The target is a DUF1579 domain-containing protein.

Target sequence: MTSDFNFLFGRWAVSHRRLKQRHVGSDDWIHFDGVVVCEPRLDGVINVEEHRQEGKPFGFALRTFDLKTRRWSIYWVNPADGLLQAPVHGGFQRGVGVFEGEDVDDGRPIRARYVWSGITADSARWEQAFSLDGGRTWETNWVMDFVRSEAV

Starting minibinder sequence: MEIEFDPEEGEPEIQLDRIPQPDGTIMVIVLVLQLKDGKVKKATEPEVYPLNDPEDRKEVEEVVEKVKELQKLYKELQ

All structures and binding effects described here are computed predictions, not experimental measurements.

Step 1. Binder V48, in strand 4, makes backbone hydrogen bonds to target Q93 and R94 and rests against Q93 and V96. What does V48Y do?

Result: It is predicted to be severely damaging. The variant cannot be placed reliably on the target, perhaps because tyrosine is too bulky to let the backbones meet.

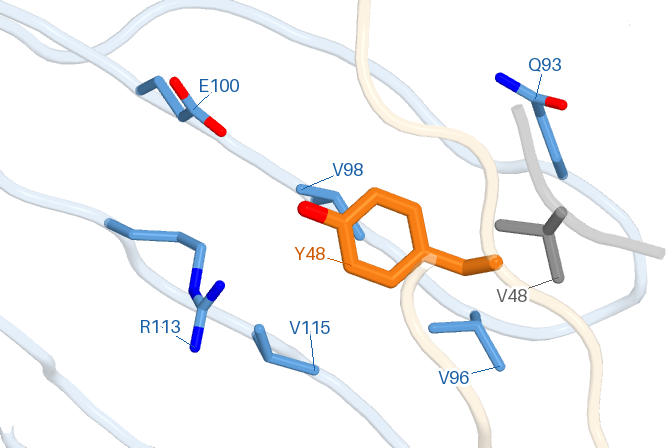
V48Y near target Q93, V96 and V98, with the old side chain gray, the new one orange and target residues blue. In every panel, a dashed line is a polar contact in that particular model; the text follows the consensus of the predictions, so the two can differ.

Step 2. Binder Q21, in strand 1, only grazes target V96, S117 and G118. How does Q21F fare?

Result: It ranks far lower. No dependable binding mode emerges, and a rigid ring may simply not fit here.

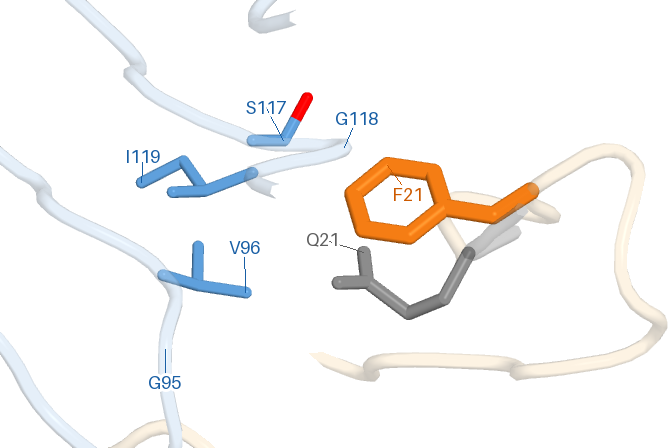
Q21F, overlaid on the earlier design's pose, near target V96, S117 and G118.

Step 3. Binder L33, in strand 2, lies against target R136, and binder P50, in strand 4, against target R94. What follows from L33K/P50Q?

Result: The pair is predicted to bind far worse. K33 hydrogen-bonds to the target's G134 backbone, Q50 merely brushes target V96, and other contacts shift. Lost packing against the arginines is a plausible cause, but neither mutation can be blamed alone.

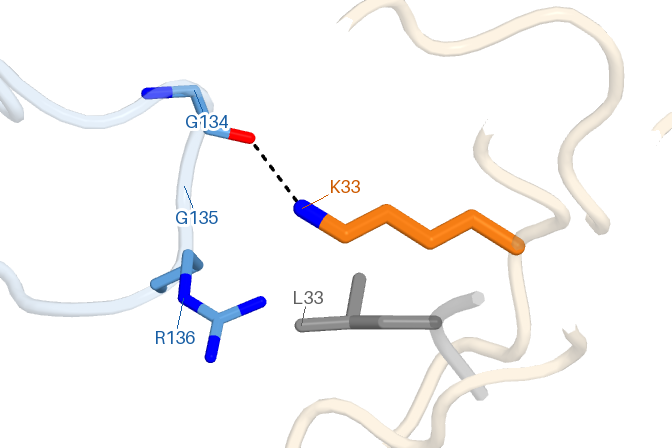
L33K near target G134, G135 and R136.

Step 4. Binder M27, in strand 2, contacts target V96. What is the effect of M27F?

Result: The design ranks higher and becomes the current lead. F27 still meets V96, while binder I29 shifts from target V115 to R113 and binder P46 reaches target E100. The ring probably fits this hydrophobic patch better than flexible methionine.

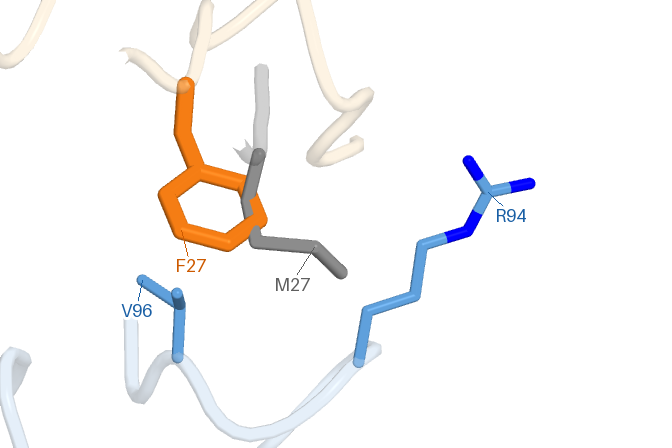
M27F beside target R94 and V96.

Step 5. Binder E13, in strand 1, forms a salt bridge with target R136. How does E13Q compare with the current lead?

Result: It ranks worse. Q13 has no lasting target contact, although binder G38 gains a backbone hydrogen bond to R136. Glutamine has nearly glutamate's shape, so the charge probably matters.

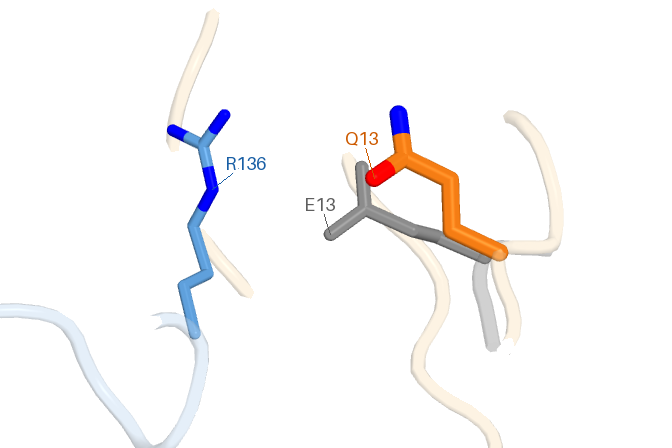
E13Q beside target R136.

Step 6. Binder D17, in strand 1, makes a salt bridge to target R113. What happens with D17W?

Result: Predicted binding is far worse. W17 leans on target R113 and A129, binder Q15 gains hydrogen bonds, and binder Q15, I29 and L33 lose packing against target arginines. The new contacts apparently cannot repay the lost bridge and packing.

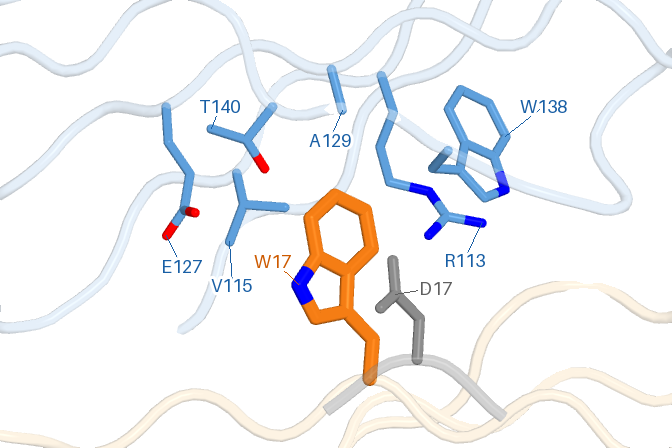
D17W among target R113, A129 and W138.

Step 7. Binder L31, in strand 2, has only glancing contact with target E100, G135 and W138. What does L31E bring?

Result: It is predicted to be advantageous and joins M27F in the current lead. E31 forms a salt bridge with target R111, which seems to outweigh repulsion from nearby target E100.

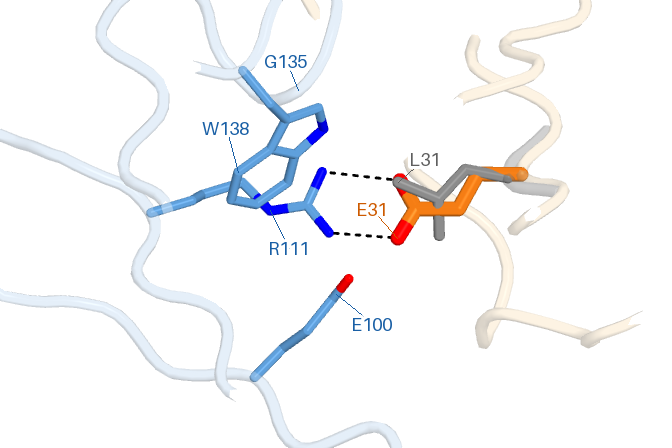
L31E near target E100, R111 and W138.

Step 8. Binder P22, in a loop, sits against target R125. How does P22Q rank?

Result: It ranks about level, and the current lead stands. Q22 also rests on R125, suggesting that this contact does not require proline.

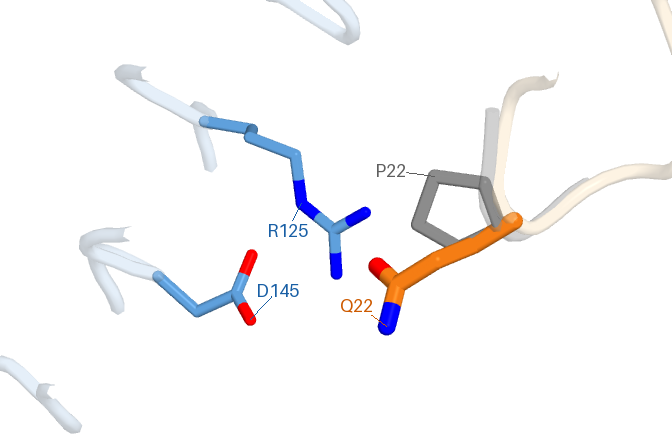
P22Q near target R125 and D145.

Step 9. Binder Y49, in strand 4, lies against target R94. What comes of Y49D?

Result: The variant is predicted to bind worse, even though D49 forms a salt bridge with R94. An aromatic ring against arginine may be worth more here than a charge pair that competes with water.

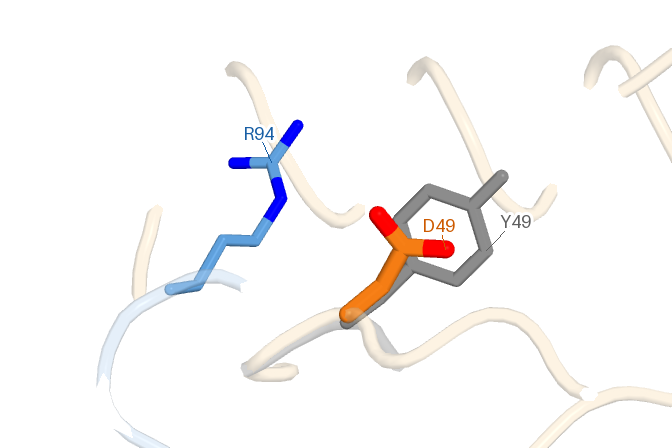
Y49D beside target R94.

Step 10. Binder Q21 now just skims target S117 and G118. What does Q21M change?

Result: It is predicted to be tolerated, without gain, and is not kept. M21 settles against S117. A flexible side chain may fit where phenylalanine seemingly cannot.

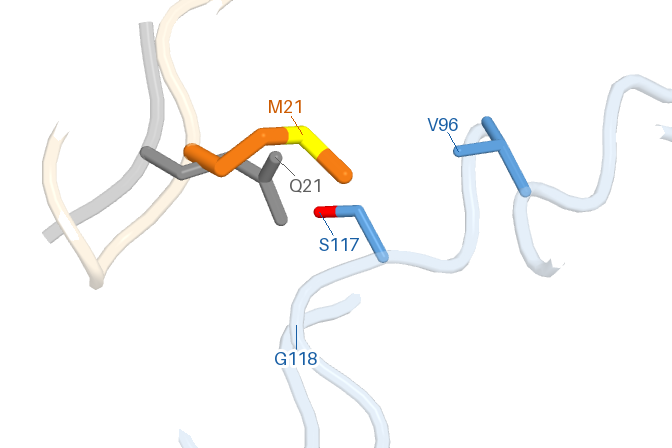
Q21M near target V96, S117 and G118.

Step 11. Binder F27 now covers target V96, V115 and S117. How does F27L fare?

Result: The ranking hardly moves, so F27 stays. L27 retains only V96; binder V48 loses its hydrogen bond to target Q93, while binder Q15 gains one to the target's R136 backbone. Leucine's branched hydrophobic bulk apparently serves about as well as a ring.

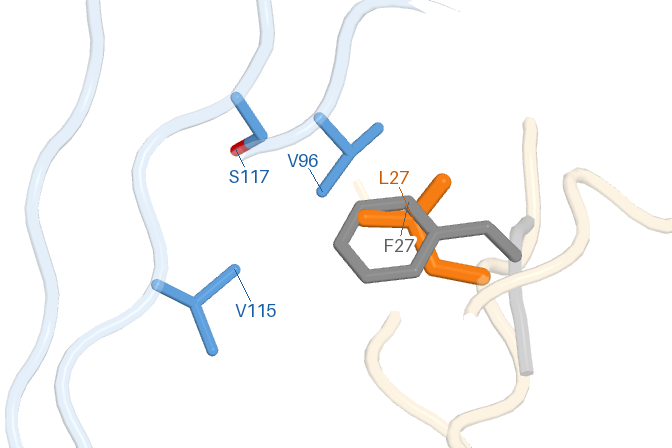
F27L near target V96, V115 and S117.

Step 12. Binder D17 still pairs with target R113. What is the effect of D17Y?

Result: Predicted binding is about unchanged, and D17 is retained. Y17 rests on target W138 and hydrogen-bonds to T140, while binder E31 picks up a salt bridge with R113. That replacement, unavailable in step 6, may explain why tyrosine is tolerated, though the two rings also differ.

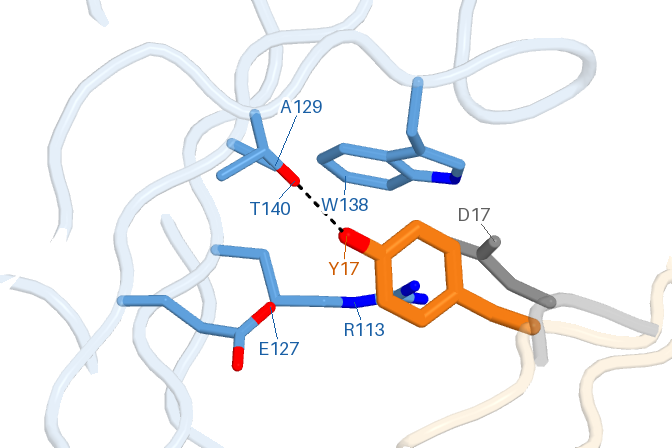
D17Y among target R113, W138 and T140.

Step 13. Binder I29, in strand 2, contacts target V98 and R113, while binder E47, in strand 4, scarcely reaches target Q93. What does I29V/E47G do?

Result: The pair is predicted to be tolerated but is not adopted. V29 keeps V98 and loses R113, and G47 remains marginal. The lost atoms may matter little, or opposing effects may cancel.

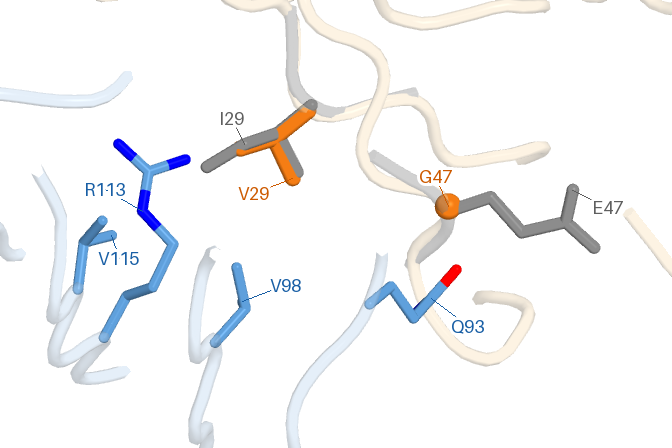
I29V/E47G near target Q93, V98 and R113.

Step 14. Binder E13 still holds its salt bridge with target R136. How does E13Y compare?

Result: It gives a far poorer predicted binder. Y13 hardly meets R136, and binder L35 loses its packing there. Together with E13Q, this points to a need for negative charge.

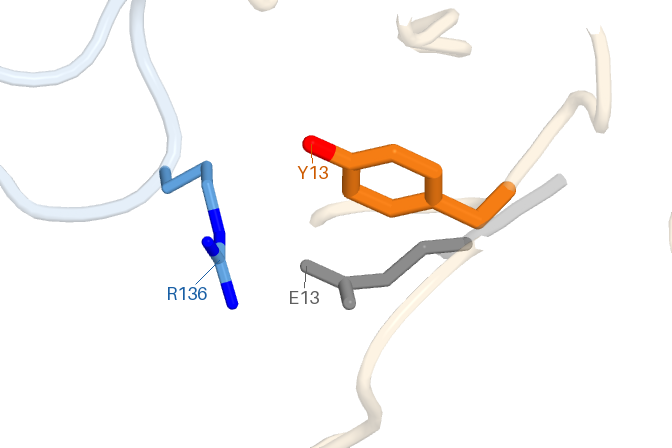
E13Y beside target R136.

Step 15. Binder Q15, in strand 1, rests against target R136, while binder V63, in the helix, has no stable target contact. What follows from Q15V/V63A?

Result: The design ranks better, and both mutations enter the current lead. V15 only brushes target G135 and R136, A63 still lacks steady contact, and binder E59 loses its salt bridge with target R94. The contacts do not explain the gain. Valine's preference for strands might help, but neither mutation is tested alone.

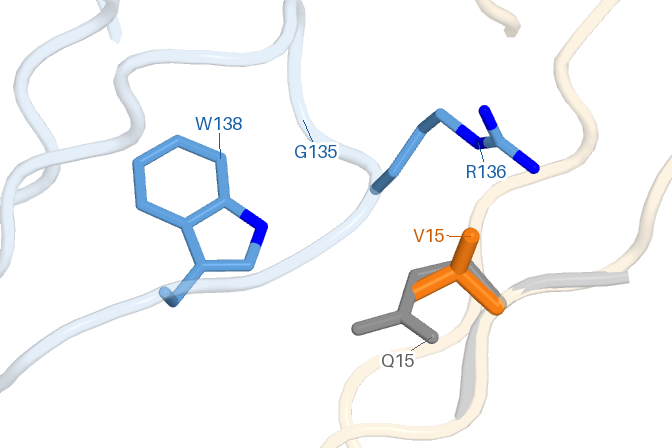
Q15V near target G135, R136 and W138.

Step 16. Binder I29 touches target V98 and R113, and binder K66, in the helix, makes no lasting target contact. How does I29M/K66Q rank?

Result: It ranks far lower. M29 keeps both partners and Q66 gains none, but binder F27 loses target V115 and S117, and binder V48 loses V98. Methionine may disturb its neighbors' packing, although K66Q could contribute.

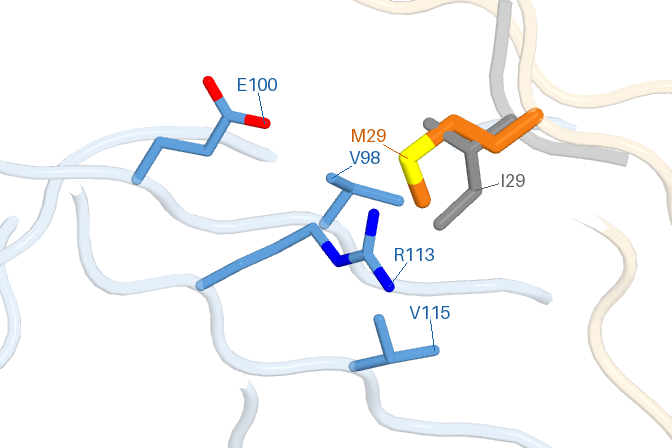
I29M near target V98, R113 and V115.

Step 17. Binder L33 lies against target R136. What happens with L33E?

Result: It is predicted to be strongly damaging. E33 only skirts target G134, G135 and R136, forming no salt bridge, and binder P46 loses target E100. Consistent with step 3, this position seems to favor nonpolar packing over charge.

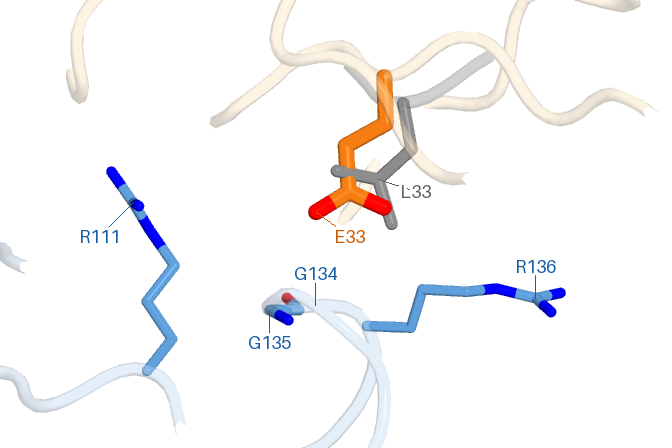
L33E near target R111, G134, G135 and R136.

The best design is the lead from step 15, which carries Q15V/M27F/L31E/V63A. It ranks far higher than the start, and its interface is predicted with confidence.

Final sequence: MEIEFDPEEGEPEIVLDRIPQPDGTIFVIVEVLQLKDGKVKKATEPEVYPLNDPEDRKEVEEAVEKVKELQKLYKELQ

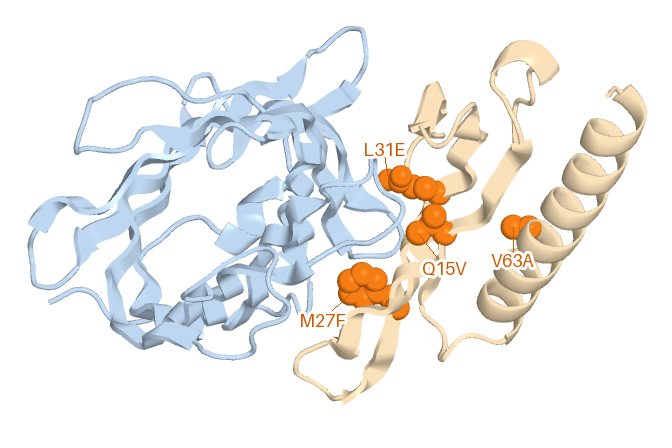
The whole final complex, with the target pale blue, the binder pale orange and side chains that differ from the start as orange spheres.

The predictions favor a binder that covers the target's V96, V98 and V115 with well-fitted hydrophobic side chains: phenylalanine or leucine at binder position 27, isoleucine or perhaps valine at 29, and a compact valine at 48. The backbones of binder P46 and V48 add hydrogen bonds along target Q93 and R94.

Around this patch, they favor acidic residues facing arginines. Binder E13 pairs with target R136, E31 with R111, D17 with R113, E45 with R71 and D56 with R94, though the last two pairs are untested. Arginines also offer packing surfaces, with binder L33, L35 and V40 against target R136, and binder Y49 and P50 against R94. Binder V15 and A63 are favored as a pair, while methionine at 21, glutamine at 22 and, alongside E31, tyrosine at 17 make little difference.

The predictions argue against tyrosine at binder position 48, phenylalanine at 21, tryptophan at 17 and the pairs L33K/P50Q and I29M/K66Q. They also disfavor removing the charge of E13, or making L33 or Y49 acidic merely because a target arginine is close.